# Nanobody substitutions against an HTH arsR-type domain-containing protein

The target is a bacterial HTH arsR-type domain-containing protein.

Target sequence: MSMQPGDETESTPHRHPPRSASGQPPASAMERTAQLFRALGDTPRLRLLHLLLEGEWCVSELVATTGEKFSTMSQRLRILRSEGLVNRRRDGNHIFYSLQDQHVADLIRTAVAHAMELESVDVPIDPNTDAD

Starting nanobody, numbered sequentially along the chain: EVQLVESGGGVVQPGGSLRLSCAASGSIDRIYRMAWYRQAPGKQRELVALILSSGITGSADSVKGRFTISRVNAKDTVYLQMNSLRPEDTALYYCYMYMKVFGERGGYWGQGTLVTVSS

Backbone model:
Amino acid sequence: MSMQPGDETESTPHRHPPRSASGQPPASAMERTAQLFRALGDTPRLRLLHLLLEGEWCVSELVATTGEKFSTMSQRLRILRSEGLVNRRRDGNHIFYSLQDQHVADLIRTAVAHAMELESVDVPIDPNTDAD
Amino acid sequence: EVQLVESGGGVVQPGGSLRLSCAASGSIDRIYRMAWYRQAPGKQRELVALILSSGITGSADSVKGRFTISRVNAKDTVYLQMNSLRPEDTALYYCYMYMKVFGERGGYWGQGTLVTVSS
């Protein structure tokens, strides 16, 4: 009998790697950062993370919005959670997902904004940002 | 202090129609999405349909083509038009809104409105 499923409903606090004596991030932090970017290199994952910028969602809401199969969405969320990009919590009979923390949210928001500028498409632009 | 008030439930024969409505009241900073859920006796609460602030909608497969969600932007009100009702649609229907209130994001539920489909 499994004794651990309920413990997975709480958000995991963000952890920062220890710093070396010189103030440089340790080599393990650079490797984890590289792994993070590899995990983000997937269009369906990025679309999902972008939806999560607006707060927490349950799997049914994501399925209804995207039109993808429930099993596909559930597996993608499991992968993103294992990569430290999303948190999972249970509220009654529903399971909700959200971005891991504000650092992840900022990363996704900035990356998408930058990519939209490179494509030179019409994008709502912050008034303090040059549109070149 | 934020309240979701549902209305429109009732008893209807198979093949009939009902329109549910839900209005949000109170000091609301922003509504991100609105939805209808339902719970039949002995079953888990399940999503029926949702609508984003952008107007994009989604729905459960079991109600596609029969139920339509819509909203009135100026009134923070969401509707569910239910057509071609079946006995298996009998449930307590809950309004749900994910919104920002006093700077904090969260989900809010109405108390439910009963829909009974029977002859």
């Amino acid at each position: 009998m499994s004794m651990q499923p309920g413990d997975e409903t709480e958000s995991t606090p963000h952890r920062h790697p220890p710093r070396s004596a010189s103030g440089q991030p340790p080599a393990s932090a650079m490797e984890r950062t590289a792994q993070l970017f590899r995990a983000l290199g997937d269009t369906p994952r990025l679309r999902l993370l972008h939806l999560l910028l607006e707060g927490e969602w349950c799997v049914s809401e994501l399925v209804a919005t995207t039109g993808e199969k429930f099993s596909t969405m559930s597996q993608r969320l499991r992968i993103l959670r294992s990569e430290g990009l999303v948190n999972r919590r249970r509220d009654g009979n529903h399971i909700f997902y959200s971005l891991q923390d504000q650092h992840v949210a900022d990363l996704i928001r900035t990356a998408v904004a930058h990519a939209m500028e490179l494509e030179s498409v019409d994008v709502p632009i912050d008034p303090n940002t040059d549109a070149d | 202090e934020v309240q979701l008030v549902e209305s429109g439930g009732g008893v209807v024969q198979p093949g009939g129609s009902l329109r549910l409505s839900c209005a949000a009241s109170g000091s609301i900073d922003r509504i991100y999405r609105m939805a209808w859920y339902r719970q039949a006796p002995g079953k888990q609460r399940e999503l029926v349909a949702l609508i984003l602030s952008s107007g994009i909608t989604g729905s459960a497969d079991s109600v596609k083509g029969r139920f339509t969600i819509s909203r009135v932007n100026a009134k923070d009100t969401v509707y569910l038009q239910m057509n071609s009702l079946r006995p298996e649609d009998t449930a307590l229907y809950y309004c749900y809104m994910y919104m920002k209130v006093f700077g904090e994001r969260g989900g809010y539920w109405g108390q439910g409105t009963l829909v009974t489909v029977s002859s």

All structures and binding outcomes here are computational predictions, and none has been measured.

## Mutant 1: L50F/Y98L

Predicted effect on affinity, L50F/Y98L: strongly detrimental. In the starting binder, Leu50 (CDR2) rests against target Ala64, and Tyr98 (CDR3) lies over target Glu54, Gly55 and Glu56. The mutant cannot be placed reliably, so the effects of enlarging one side chain and shrinking the other cannot be separated. The starting design remains the current lead.

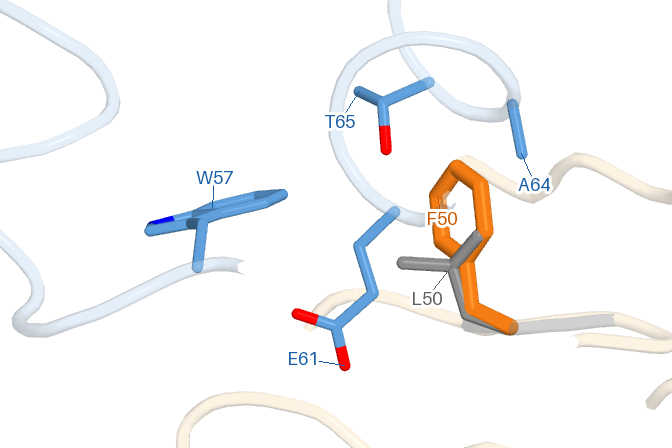
L50F overlaid on the earlier pose near target Trp57, Glu61 and Ala64, with the old side chain gray, the new one orange and target residues blue. These views use one predicted model apiece and draw its polar contacts as dashes; the text counts only contacts that most of the models share.

## Mutant 2: R33I/R105S

Provided R33I/R105S is present, the binder's hold on the target is predicted to loosen greatly. Binder Arg33 (CDR1) forms a salt bridge with target Glu61, hydrogen-bonds to the Glu56 backbone and leans on Trp57. Binder Arg105 (CDR3) hydrogen-bonds to the target Leu53 backbone. Isoleucine cannot make side-chain polar bonds and serine is much shorter than arginine, which may explain why no dependable pose emerges. The lead is unchanged.

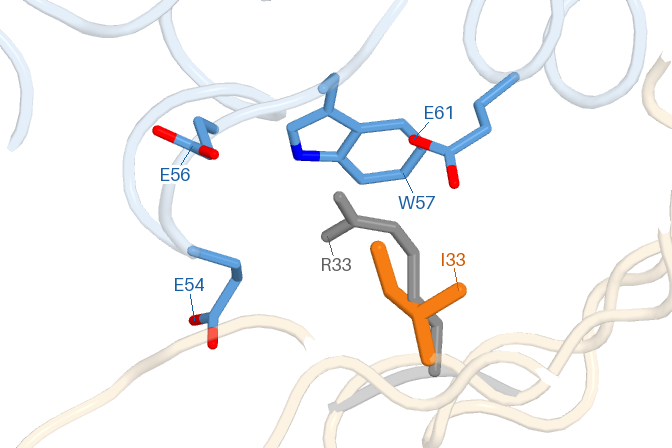
R33I overlaid on the earlier pose, with target Glu56, Trp57 and Glu61.

## Mutant 3: R33Y/L50R

As a result of R33Y/L50R, much affinity toward the target is predicted to be lost. Tyrosine removes the charge that binder position 33 offers target Glu61, while arginine replaces the leucine next to target Ala64. The binding mode becomes uncertain, suggesting that a charge at position 50 does not stand in for one at 33. Neither substitution is kept.

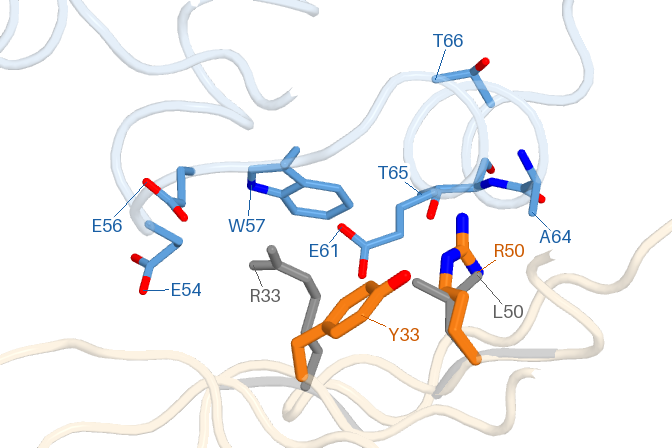
R33Y/L50R overlaid on the earlier pose, with target Glu56, Trp57, Glu61 and Ala64.

## Mutant 4: R33N/L50M

Predicted effect on affinity, R33N/L50M: strongly detrimental. Methionine keeps binder position 50 hydrophobic, but Asn33 is short and neutral and cannot form a salt bridge with target Glu61. That loss is a plausible cause, although the complex is too uncertain to show new contacts. The starting design stays in the lead.

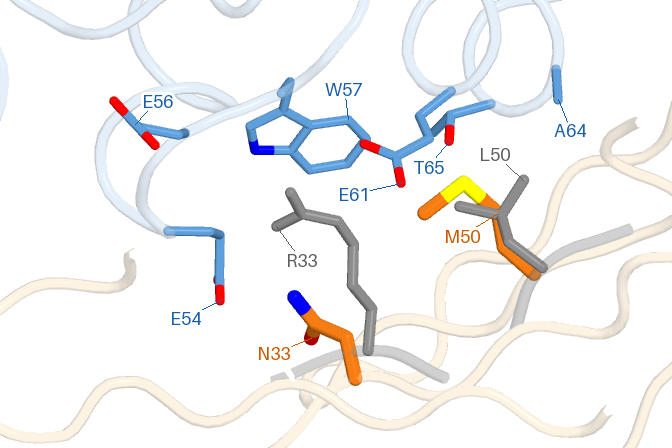
R33N/L50M with target Glu56, Trp57, Glu61 and Ala64.

## Mutant 5: R33K/S59F

Provided R33K/S59F is present, the binder's hold on the target is expected to tighten greatly. Binder Lys33 retains the salt bridge to target Glu61 and the bond to the Glu56 backbone, and now lies along Glu61 instead of Trp57. Position 59 (CDR2) only grazes target Ala64, whether serine or phenylalanine.

Binder Tyr32 draws away from target Glu54, but binder Tyr37 meets target His94, the binder Arg45 backbone bonds to target Asn93, and binder Tyr96 bonds to target Glu56. The slimmer lysine may let the surfaces settle together, though its contribution is not isolated. This mutant becomes the current lead.

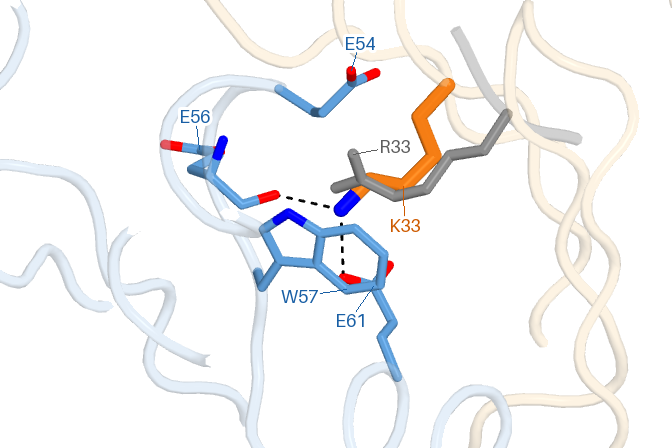
R33K with target Glu54, Glu56, Trp57 and Glu61.

## Mutant 6: K33F/Y98K

As a result of K33F/Y98K, modelled affinity falls sharply. Binder Phe33 makes only packing contacts, with target Trp57 and Glu61. Binder Lys98, replacing a tyrosine that covered target Gly55 and Glu56, takes over the Glu61 salt bridge and the Glu56 backbone bond.

The pose shifts, however. Binder Tyr32 regains target Glu54, but binder Tyr37 and Arg45 lose their contacts around target Asn93 and His94, and binder Arg105 approaches the like-charged target Arg89. Where the lysine is anchored therefore appears to matter. The lead is retained.

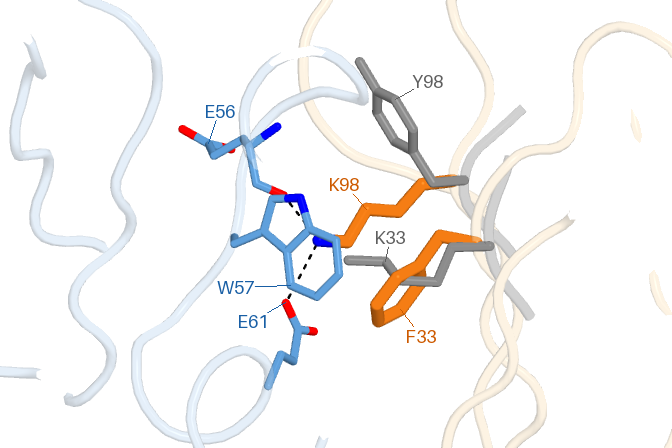
K33F/Y98K with target Glu56, Trp57 and Glu61, the old binder overlaid on the new pose.

## Mutant 7: G58A/F59Y

Predicted effect on affinity, G58A/F59Y: strongly detrimental. In binder CDR2, Ala58 presses against target Ala64 and Thr65, which glycine only skimmed, while Tyr59 stays as marginal to Ala64 as phenylalanine was. These contacts do not explain so large a decline. Glycine's small size or backbone freedom may be needed here. Both substitutions are dropped.

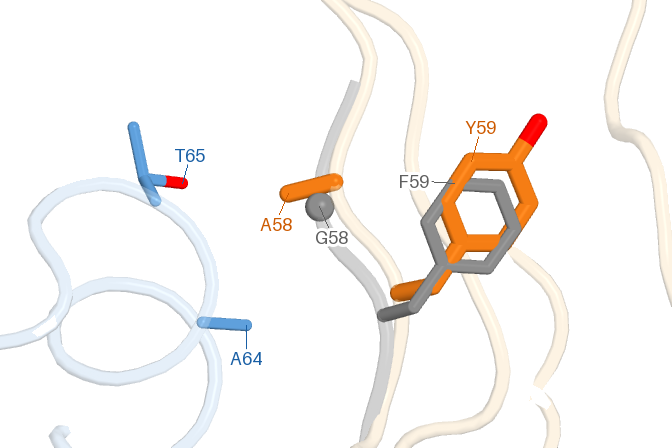
G58A/F59Y with target Ala64 and Thr65.

## Mutant 8: K33R/L50K

Provided K33R/L50K is present, the binder's hold on the target is predicted to loosen markedly. In the current lead, binder Lys33 and Leu50 both contact target Glu61. The substitutions put two long cations beside that one carboxylate, and no credible pose results. Crowding, or the cost of burying a charge at position 50, could be responsible. The lead stands.

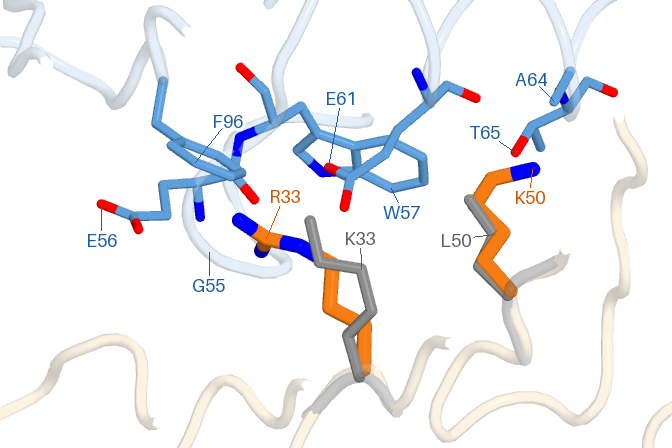
K33R/L50K overlaid on the earlier pose, with target Glu56, Trp57, Glu61 and Ala64.

## Mutant 9: Y32F/Y96F

As a result of Y32F/Y96F, affinity toward the target is predicted to be lost. Each substitution removes a hydroxyl. Binder position 32 (CDR1) remains at the fringe of target Glu54. Binder position 96 (CDR3) still rests on the target's Phe96 but no longer bonds to target Glu56, and the bond from the binder Arg45 backbone to target Asn93 also disappears. The Tyr96 hydroxyl is the likelier loss of the two. Both tyrosines stay in the lead.

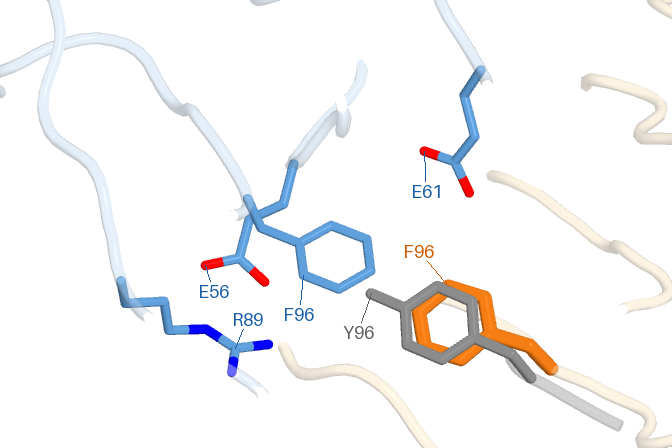
Binder Y96F with target Glu56, Glu61, Arg89 and Phe96.

## Mutant 10: L52F/R105N

Predicted effect on affinity, L52F/R105N: beneficial. Binder Leu52 (CDR2) contacts only target Trp57, whereas the broader phenylalanine ring also reaches Glu54. Binder Arg105, by now only brushing target Leu53, becomes an asparagine with no persistent contact.

More of CDR2 engages: binder Ser54 hydrogen-bonds to target Glu54, Ile56 rests against that same glutamate, and the Thr57 backbone bonds to target Thr65. This points toward Phe52, although the two substitutions are not separated. The mutant becomes the current lead.

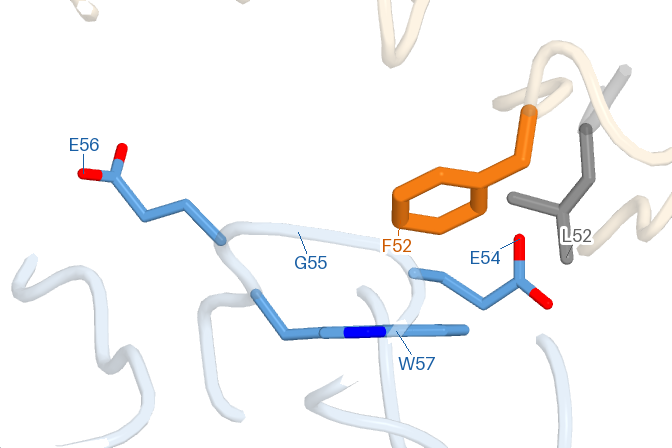
L52F with target Glu54, Gly55, Glu56 and Trp57.

## Mutant 11: K33R/F52L

Provided K33R/F52L is present, the binder's hold on the target is expected to loosen greatly. Binder Arg33 keeps the salt bridge to target Glu61, bonds to the backbones of Glu54 and Glu56, and leans on Trp57. Binder Leu52 retains Trp57 but loses Glu54. The pose moves, breaking the contacts of binder Arg45 with target Asn93, Leu50 with target Trp57, and Ser54 with target Glu54. Arginine's extra bond apparently does not make up for the poorer overall fit. The lead is unchanged.

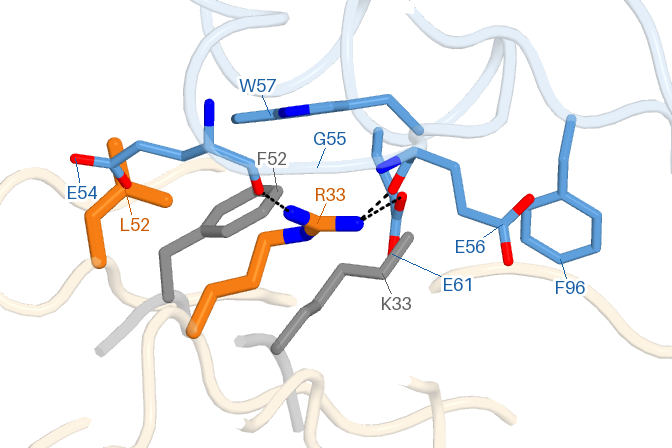
K33R/F52L with target Glu54, Glu56, Trp57 and Glu61.

## Mutant 12: Y32P/Y98S

As a result of Y32P/Y98S, affinity toward the target is predicted to be gained. Binder Pro32, like the tyrosine, hardly reaches target Glu54, and binder Ser98 gives up most of the tyrosine's contact with target Glu56. The gains lie elsewhere: binder Phe102 (CDR3) settles against target Leu99 and Gln102, and framework Trp109 against target His94. Less bulk at position 98 may let CDR3 reposition, or proline may stiffen CDR1. The pair is carried forward in the new lead.

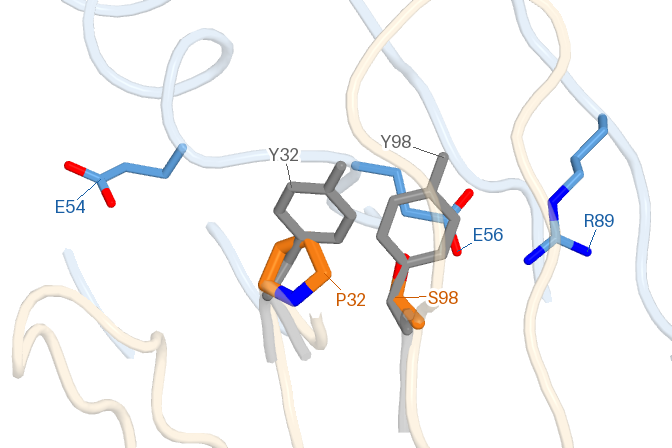
Y32P/Y98S with target Glu54, Glu56 and Arg89.

## Mutant 13: K33R/F52L

Predicted effect on affinity, K33R/F52L in the Pro32/Ser98 background: strongly detrimental. Binder Arg33 preserves lysine's polar bonds and lies against target Trp57. Binder Leu52 touches target Glu54 and Trp57 but misses Gly55, which Phe52 now covers. Although binder Tyr37 gains packing with target Glu61, binder Ser54 and Ile56 release target Glu54, and Thr57 releases target Thr65. This retreat of CDR2 probably contributes to the decline. The current lead is kept.

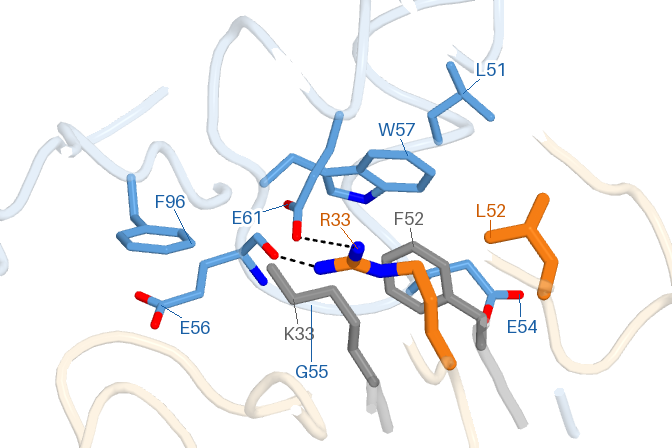
K33R/F52L with target Glu54, Gly55, Trp57 and Glu61.

## Mutant 14: F52L/F59Q

Provided F52L/F59Q is present, the binder's hold on the target is predicted to loosen. Binder Gln59 keeps the main-chain hydrogen bond that Phe59 makes with target Ala64 in the current lead. Binder Leu52 retains only target Trp57. Binder Lys33 and Tyr37 add packing with target Trp57 and Glu61, respectively, but Ser54, Ile56 and Thr57 again lose their contacts. Because this happens with Lys33 in place, it supports the inference that Phe52 seats CDR2. Neither substitution is adopted.

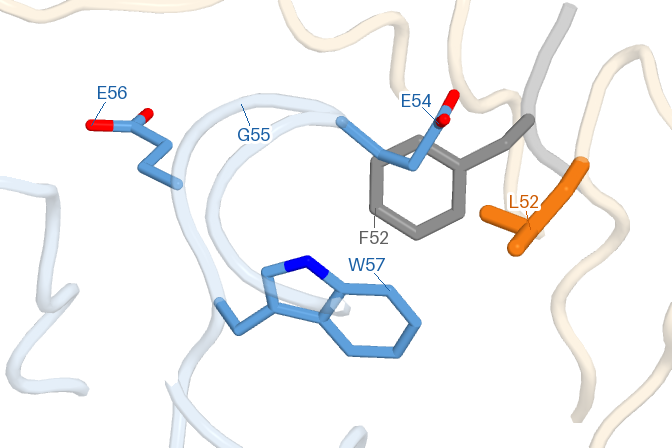
F52L with target Glu54, Gly55, Glu56 and Trp57.

## Mutant 15: K33R/G103D

As a result of K33R/G103D, a large share of the computed affinity is lost. In the current lead, binder Lys33 pairs with target Glu61, and the backbone of binder Gly103 (CDR3) bonds to target Ser98. The mutant has no well-defined pose. Aspartate could restrict the loop or be repelled by the acidic surface, and the bulkier arginine could also contribute. The lead stands.

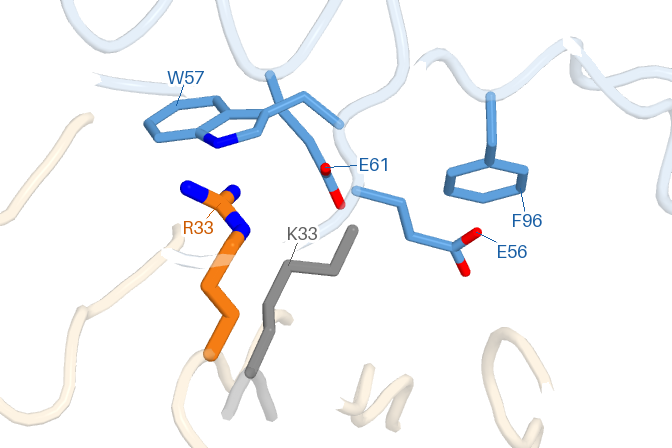
K33R with target Glu56, Trp57, Glu61 and Phe96.

## The best design

Mutant 12 is the best overall, with a confidently modelled interface and far higher predicted affinity than the start. It carries Y32P/R33K/L52F/F59 in CDR1 and CDR2, where Phe59 replaces the original serine, and Y98S/R105N in CDR3.

Final sequence: EVQLVESGGGVVQPGGSLRLSCAASGSIDRIPKMAWYRQAPGKQRELVALIFSSGITGFADSVKGRFTISRVNAKDTVYLQMNSLRPEDTALYYCYMSMKVFGENGGYWGQGTLVTVSS

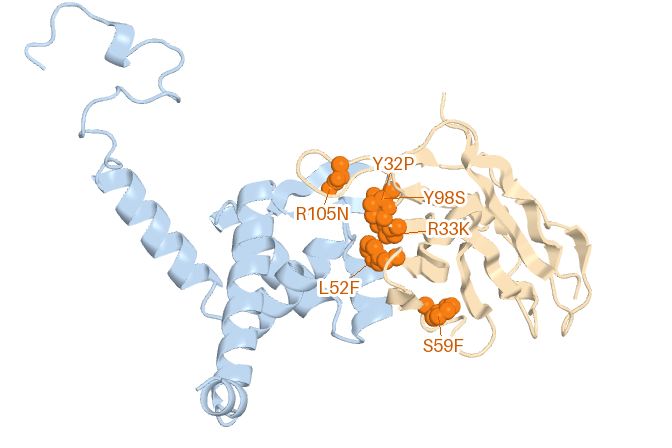
The final complex, with the target pale blue, the binder pale orange and side chains that differ from the start as orange spheres.

## What the predictions favor

At the acidic center of the site, the predictions favor lysine at binder position 33, bridging target Glu61 and the Glu56 backbone. They also favor tyrosines at binder positions 37 and 96, whose hydroxyls bond to target Glu61 and to Glu56 and Arg89, respectively.

Around target Trp57, the preferred binder residues are Leu50 and an aromatic Phe52. With Phe52, binder Ser54 and Ile56 engage target Glu54, and the backbones of Thr57 and Phe59 meet the helix at target Thr65 and Ala64.

Binder framework residues Gln44, Arg45 and Trp109 hold the target's Asp91 to His94 segment, while Leu47 covers target Ser60 and Glu61. In CDR3, the best model has a small residue at 98, Phe102 against target Leu99, Asp101, Gln102 and Ala105, and Gly103 bonded to target Ser98.

Every substitution was tested in a pair, so individual preferences remain inferences. With that caveat, the predictions argue against a neutral residue or a return to arginine at binder position 33, a cation at 50, leucine at 52, loss of the Tyr96 hydroxyl, and replacement of Gly58 or Gly103.